# Substitutions in a helical minibinder against an AlpA family regulator

The site on this target, a bacterial AlpA family transcriptional regulator, mixes hydrophobic side chains with lysines, arginines and amides across helices, strands and loops. A binder has to cover the greasy parts without leaving the polar groups stranded.

Target sequence: MADQAPTEERADDAPEKDEEEQRSTIYMLWPEVMRESTLSKTVIQRLMKRGKFPLPVQLSPNRVAWVRSEFEEWDEAKKRERALEVEAA

Starting binder, 93 residues: DNELLEEVENMLDELQNKAEKLEKLAKNKKASKKIIEKIEELWNRYDGLWMVWFLLEQEGELSEEEKEELRELAKRISKLEKEVDEAYEEVAQ

Predicted starting complex, target first:
């Protein structure tokens, strides 16, 4: 009695989220910050030097991260600036 | 104020430029996944070094301990630059 289960011919249709879609609820790393802000690394660095972007924390020598709530506050501030410019026009 | 801060900033700018050129070359050469992962590692290290410089720059006037930290940072930047140069030669061949 040799019972083989050779019928593993299912099409590969399990679209799984890759691991970069899993995010911390507290911190944002460079790729997420760049993606969510739509800004390049160079632009973000420039804004930080000018005090126009939230400051990150260094979690380890090779890990820099922003506090998510602080990034969200920055984003809301940008939206307020847009609203003020529209009203003044 | 600090000439040391500016010197290290210039080193970081040069390193960033080299890393960007490496990444562009790797894309043009359709470099292996192994090389792409190495470049990502180099970027992560660059990001850490830049952040150390930036936090020190935020301090304004630096203590002697902080100035020594900048000198050590410069050594770490130089080491990473050599690794970026080596990776560039590897991709270019």
């Amino acid at each position: 009695m040799a019972d083989q289960a050779p019928t593993e011919e299912r099409a590969d249709d399990a679209p799984e989220k890759d691991e970069e879609e899993q995010r911390s609820t507290i911190y944002m790393l460079w790729p997420e910050v760049m993606r969510e802000s739509t800004l390049s690394k160079t632009v973000i660095q420039r804004l930080m030097k000018r005090g126009k972007f939230p400051l990150p924390v260094q979690l380890s020598p090779n890990r820099v991260a922003w506090v998510r709530s602080e990034f969200e506050e920055w984003d809301e501030a940008k939206k307020r600036e847009r609203a003020l410019e529209v009203e003044a026009a | 104020d600090n000439e040391l801060l500016e010197e290290v900033e210039n080193m970081l700018d040069e390193l960033q430029n080299k890393a960007e050129k490496l990444e562009k070359l790797a894309k043009n050469k359709k470099a292996s996944k192994k090389i792409i992962e190495k470049i990502e590692e180099l970027w992560n290290r660059y990001d850490g070094l830049w952040m150390v410089w930036f936090l020190l720059e935020q301090e304004g006037e630096l203590s002697e301990e902080e100035k020594e930290e900048l000198r050590e940072l410069a050594k770490r930047i130089s080491k990473l630059e050599k690794e970026v140069d080596e990776a560039y030669e590897e991709v270019a061949q």

All structures and outcomes here were computed, and none was checked by experiment.

At the start, the binder's second helix made most of the contacts. Its Asp47 paired with target Lys41, while its Trp50, Met51, Trp53 and Phe54 covered a patch including target Met48, Lys49 and Val64. From the first helix, Glu9 formed a salt bridge with target Lys49. Each mutant was made from, and compared with, the best design so far, called the template. All substitutions were in the binder.

## Glu9Gln, Val52Pro, Phe54Ala

Combining Glu9Gln, Val52Pro and Phe54Ala ranked far worse. No reliable complex emerged. Gln9 lacked the charge that paired with target Lys49, alanine removed a ring that had covered target Met48, Lys49 and Leu55, and proline probably disturbed the second helix. Any of these could have been responsible.

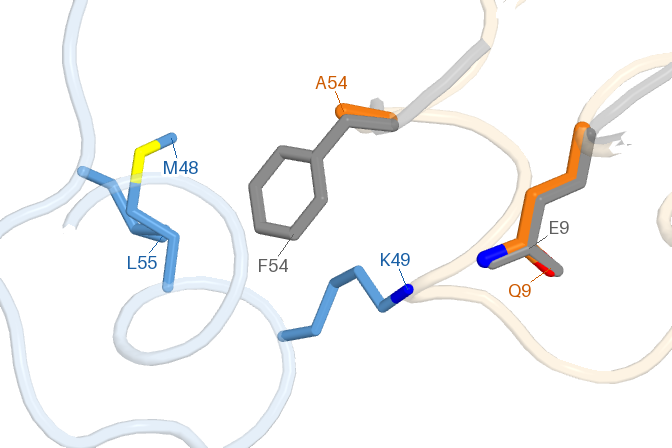
Phe54Ala and Glu9Gln laid onto the earlier pose near target Met48, Lys49 and Leu55, with old side chains gray, new ones orange and target residues blue. Throughout, dashed lines are the polar contacts of just the one model drawn; a bond that most other predictions lack is treated as absent in the text.

## Asn44Gly, Leu73Val

With Asn44Gly and Leu73Val, the design was expected to be a much stronger binder, and it became the template. Position 44, in the second helix, only grazed target Asn62 before and after. Position 73, in the third, had no lasting target contact. Glycine may have made room beside the target loop, but the contacts did not explain the gain.

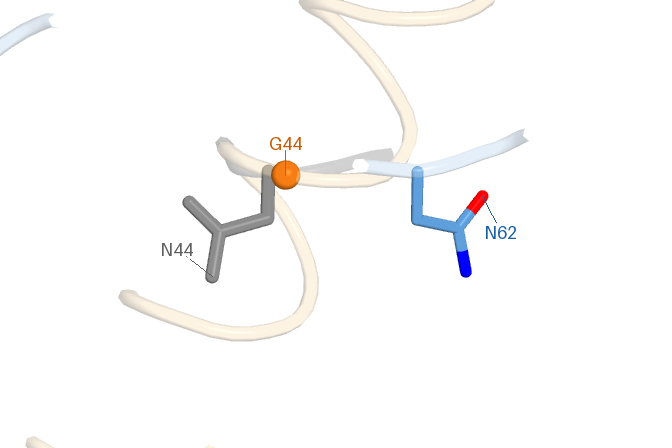
Asn44Gly beside target Asn62.

## Trp43Asp, Phe54Tyr

The Trp43Asp and Phe54Tyr mutant ranked far below the template. Its placement on the target was uncertain. Trp43 had rested against target Lys41, and aspartate offered charge in place of that broad surface. Tyr54 added a hydroxyl that might have been costly to bury near target Met48 and Leu55.

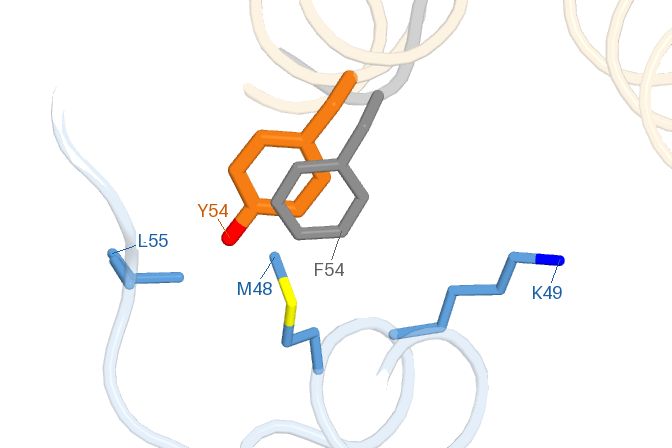
Phe54Tyr with target Met48, Lys49 and Leu55.

## Glu9Lys, Phe54Leu

Much weaker binding was expected from Glu9Lys with Phe54Leu. The complex could not be modelled with confidence. Leucine kept position 54 hydrophobic, though smaller, while Lys9 replaced a salt bridge partner of target Lys49 with a like charge, a plausible source of repulsion.

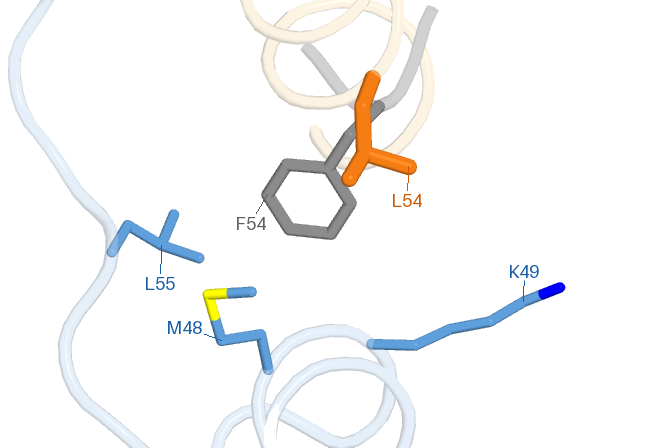
Phe54Leu with target Met48, Lys49 and Leu55.

## Gly48Val, Val52His, Phe54Val

Gly48Val, Val52His and Phe54Val together ranked better and were carried forward. Gly48 had offered a backbone hydrogen bond to target Gln58, whereas valine lay against target Gln58, Asn62 and Arg63, perhaps filling unused space. His52 made no consistent contact, and Val54 kept only target Lys49 among the ring's partners.

Elsewhere, binder Asp47 gained a hydrogen bond to target Trp30, Met51 reached target Val57, and binder Gln58 bonded to the backbone of target Met48. Binder Gln16 lost its bond to target Thr42. The helix seemed to have settled differently, with the credit unresolved.

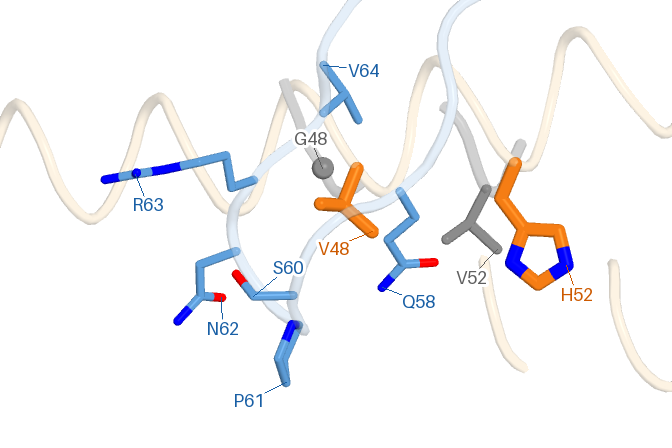
Gly48Val and Val52His by target Gln58 and Ser60 through Val64.

## Gln58Arg

On its own, Gln58Arg gave a design expected to bind more strongly, which became the template. The hydrogen bond to the backbone of target Met48 gave way to light contacts with target Met48 through Gly51. Arginine's charge may have suited the carbonyls at the end of that target helix, though the contacts alone did not account for the improvement.

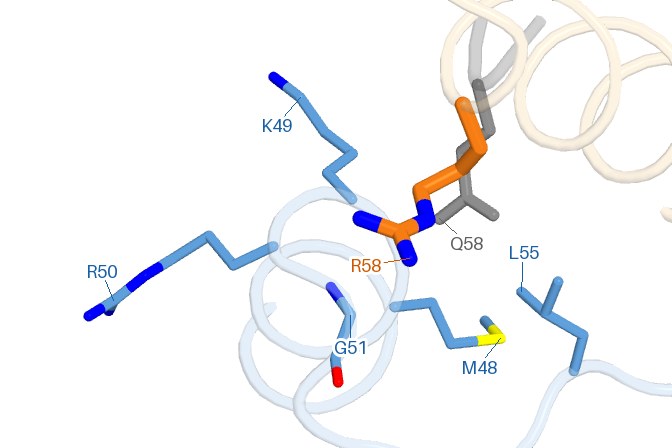
Gln58Arg near target Met48, Lys49, Arg50, Gly51 and Leu55.

## Gly44Thr, Trp50Thr, His52Leu

The ranking was far worse for Gly44Thr, Trp50Thr and His52Leu. No dependable pose was found. Threonine could hardly replace Trp50 across target Gln45, Met48 and Lys49, and leucine could not supply the hydrogen bond that His52 now made to target Gln58. Thr44 also added bulk near target Asn62.

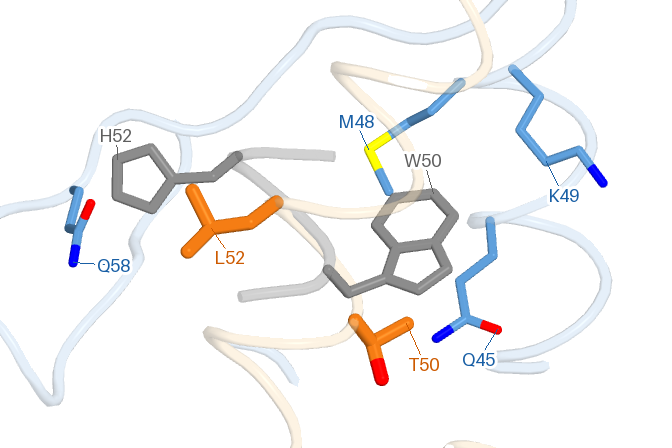
Trp50Thr and His52Leu with target Gln45, Met48, Lys49 and Gln58.

## Val48Gly, Arg58Gln

Reverting two positions, Val48Gly and Arg58Gln, was expected to weaken binding greatly. Binder Gln58 recovered its backbone hydrogen bond, but Gly48 only brushed target Gln58 and Val64. His52 lost its hydrogen bond, and Val54 shifted from target Lys49 to Leu55. Since this drop exceeded the earlier gain from arginine, the packing of Val48 probably mattered too.

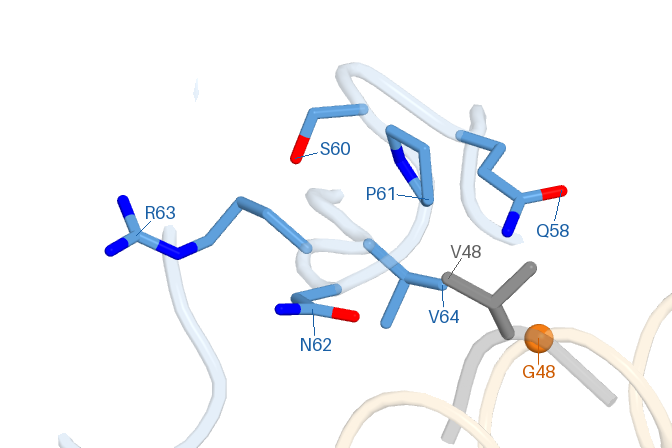
Val48Gly by target Gln58 and Ser60 through Val64.

## Arg45Asn, Tyr46Ile, Val48His

Arg45Asn, Tyr46Ile and Val48His produced a mutant that ranked much worse. Its binding mode was unresolved. In the template, Arg45 leaned on target Asn62 and Tyr46 skimmed target Lys41 and Gln45. Both side chains became shorter, while histidine may have been too large for the space valine occupied.

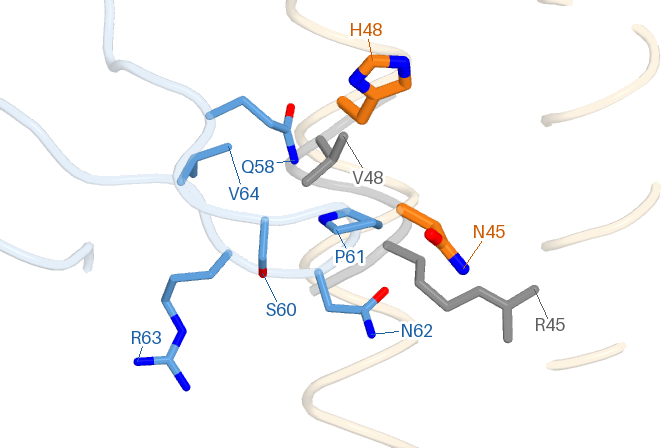
Val48His and Arg45Asn by target Gln58 and Ser60 through Val64.

## Asp47Met, Val48Ser, Val54Gln

A far weaker binder was expected when Asp47Met, Val48Ser and Val54Gln were combined. There was no trustworthy complex to inspect. Methionine could not reproduce the polar bonds of Asp47 to target Trp30 and Lys41, and both packing valines had become polar, so the substitutions likely mismatched several surfaces at once.

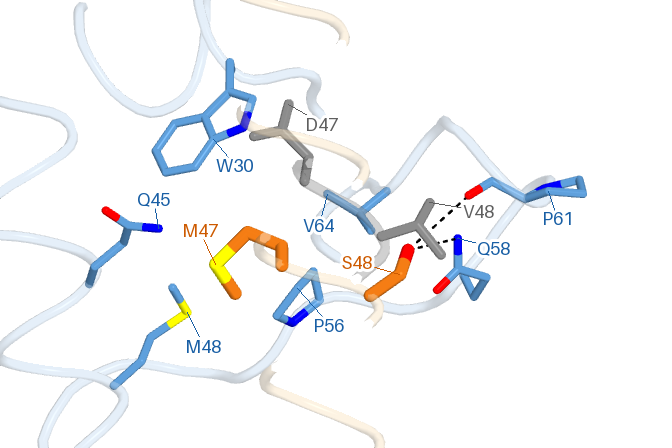
Val48Ser and Asp47Met among target Trp30, Gln45, Met48, Pro56, Gln58, Pro61 and Val64.

## Glu41Asn, Gly44Asn, Val48Thr

This mutant, carrying Glu41Asn, Gly44Asn and Val48Thr, ranked far worse. Position 41 still only grazed target Asn62, while Asn44 now pressed against it. Thr48 traded valine's packing for a hydrogen bond to the backbone of target Pro61. Binder Asp47, Met51 and His52 lost contacts with target Val64, Val57 and Gln58 respectively, suggesting that the helix had been nudged off the strands.

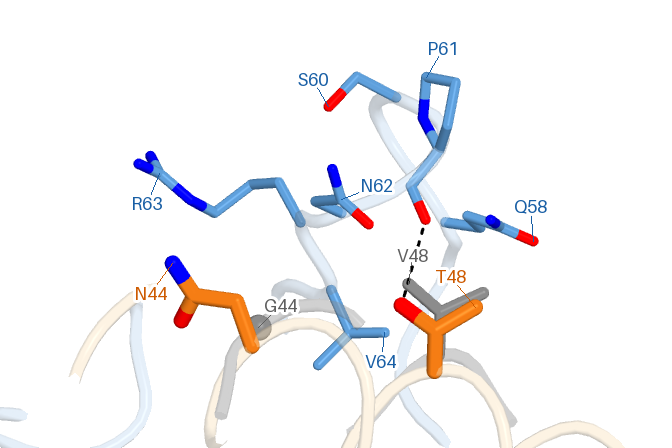
Val48Thr and Gly44Asn by target Gln58 and Ser60 through Val64.

## Glu9Pro, Glu41Leu, Arg58Lys

Glu9Pro, Glu41Leu and Arg58Lys ranked worse. Proline removed the salt bridge to target Lys49 and may have strained the first helix, and Val54 also left that lysine. Leu41 settled against target Asn62, and Lys58 kept a positive charge in loose contact with target Met48, Gly51 and Leu55. The weakened hold on target Lys49 was one possible cause.

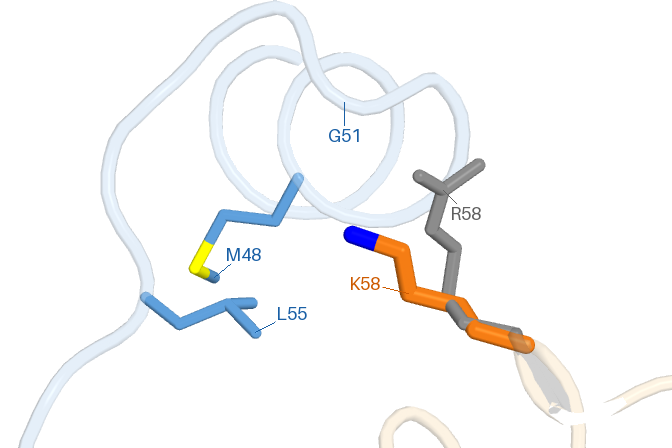
Arg58Lys near target Met48, Gly51 and Leu55, with the old binder laid onto the new pose.

## Asp47Asn

Asp47Asn alone ranked about level with the template, which was retained. Aspartate had hydrogen bonded to target Trp30, formed a salt bridge with Lys41 and touched Val64. Asparagine lay against the tryptophan and hydrogen bonded to the lysine. The negative charge appeared dispensable when a polar group of similar size remained.

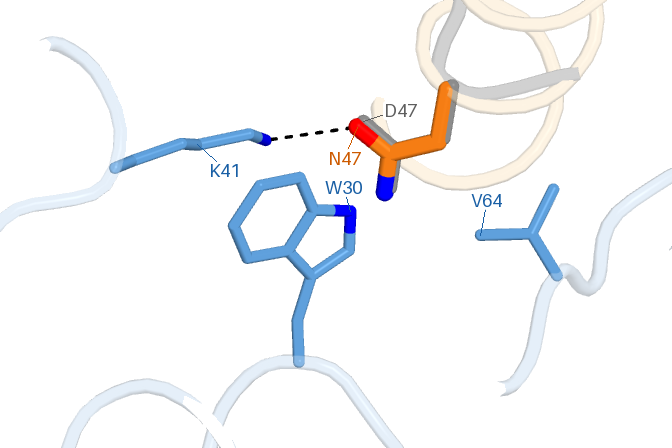
Asp47Asn with target Trp30, Lys41 and Val64.

## Asp47Met

The single substitution Asp47Met was expected to make a much weaker binder. Methionine contacted target Trp30 and Val64 but offered no partner to Lys41. Binder Val48 lost target Arg63 and Met51 lost target Val57 and Val64, although Gln16 gained a bond to target Gln45. Set beside asparagine, this suggested that position 47 needed a short, polar side chain.

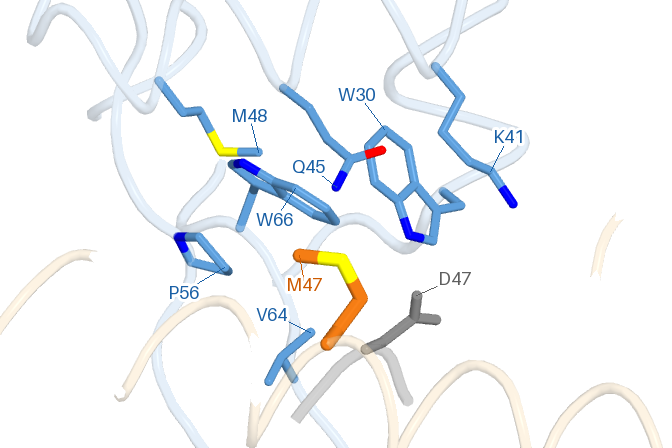
Asp47Met among target Trp30, Lys41, Gln45, Met48, Pro56, Val64 and Trp66.

## Glu41Gln, Asp47Arg, Val54Ile

Together, Glu41Gln, Asp47Arg and Val54Ile ranked far lower. No convincing pose was obtained. The substitutions at binder positions 41 and 54 were conservative, so the likeliest cause was Arg47, a long, positive side chain where aspartate had faced target Lys41.

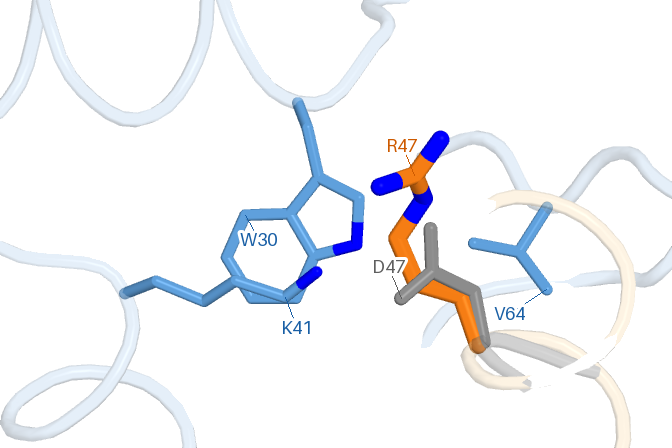
Asp47Arg laid onto the earlier pose near target Trp30, Lys41 and Val64.

## Glu9Tyr, Gln16His, Arg45Ala

Expected binding fell sharply with Glu9Tyr, Gln16His and Arg45Ala. Tyr9 lay against target Lys49 without a salt bridge, His16 lost a faint contact with target Gln45, and Ala45 scarcely reached the loop where arginine had met target Asn62. Val54 slid from target Lys49 to Leu55. Both edges of the interface seemed to have loosened.

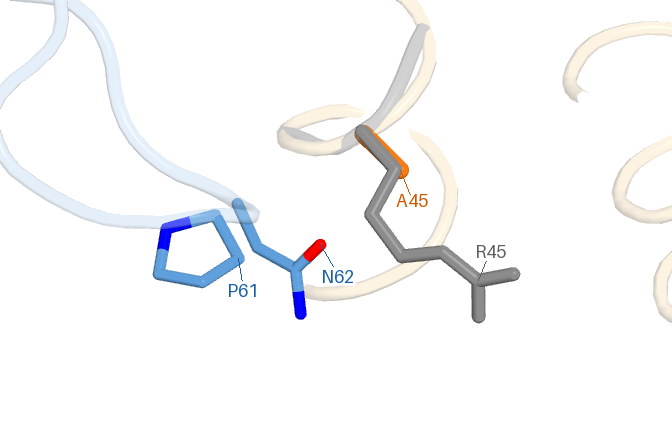
Arg45Ala near target Pro61 and Asn62, with the old binder laid onto the new pose.

## Asp47Phe, Trp50Leu, Trp53Glu

Asp47Phe, Trp50Leu and Trp53Glu left the design ranked far worse. Phe47 contacted target Trp30, Lys41 and Trp66 without polar bonds. Leu50 kept tryptophan's partners with a smaller side chain, and Glu53 only skirted target Lys49, which Trp53 had covered. The first helix gained hydrogen bonds to target Thr42 and Gln45, but binder Val48, Met51 and His52 each lost a strand contact. As with methionine, bulk at position 47 may have displaced the helix.

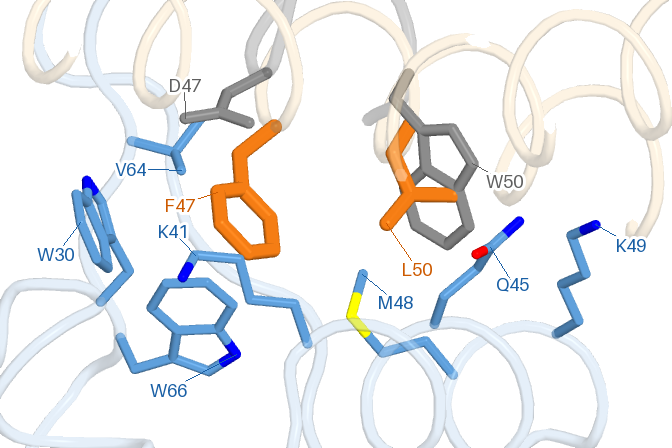
Asp47Phe and Trp50Leu among target Trp30, Lys41, Gln45, Met48, Lys49, Val64 and Trp66.

## The final design and what the target favored

The best design was the Gln58Arg mutant, which also carried Asn44Gly, Gly48Val, Val52His, Phe54Val and Leu73Val. It ranked far better than the start, with a confidently predicted interface.

Final binder: DNELLEEVENMLDELQNKAEKLEKLAKNKKASKKIIEKIEELWGRYDVLWMHWVLLEREGELSEEEKEELREVAKRISKLEKEVDEAYEEVAQ

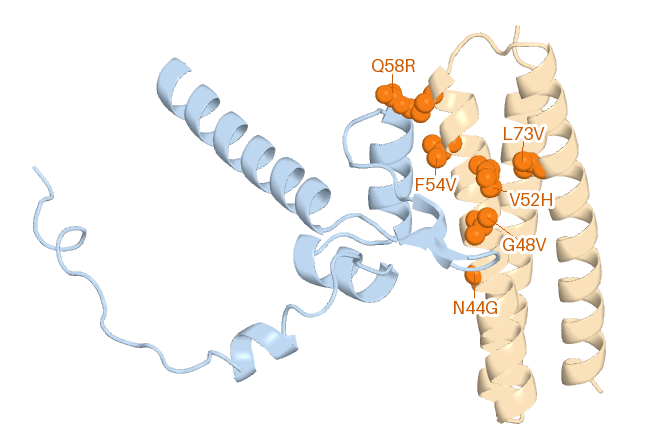
The final complex, with the target pale blue, the binder pale orange and side chains that differ from the start as orange spheres.

The predictions favored an interface carried by the binder's second helix. The clearest preferences were a short polar residue at position 47, aspartate or asparagine, facing target Trp30 and Lys41, and arginine over glutamine at position 58. A compact hydrophobic valine was favored at position 48 against target Gln58, Asn62 and Arg63, with Met51 on the neighboring strands and His52 bonding to target Gln58.

The best models also covered target Met48 with Trp50, surrounded target Lys49 with Glu9, Trp50, Trp53 and Val54, and kept Gly44 and Arg45 beside target Asn62, though none of these was tested singly. The predictions disfavored methionine at position 47 and, in combined mutants, other bulky residues there, glycine or polar residues at 48, smaller residues at 50, helical prolines and loss of the acid at position 9.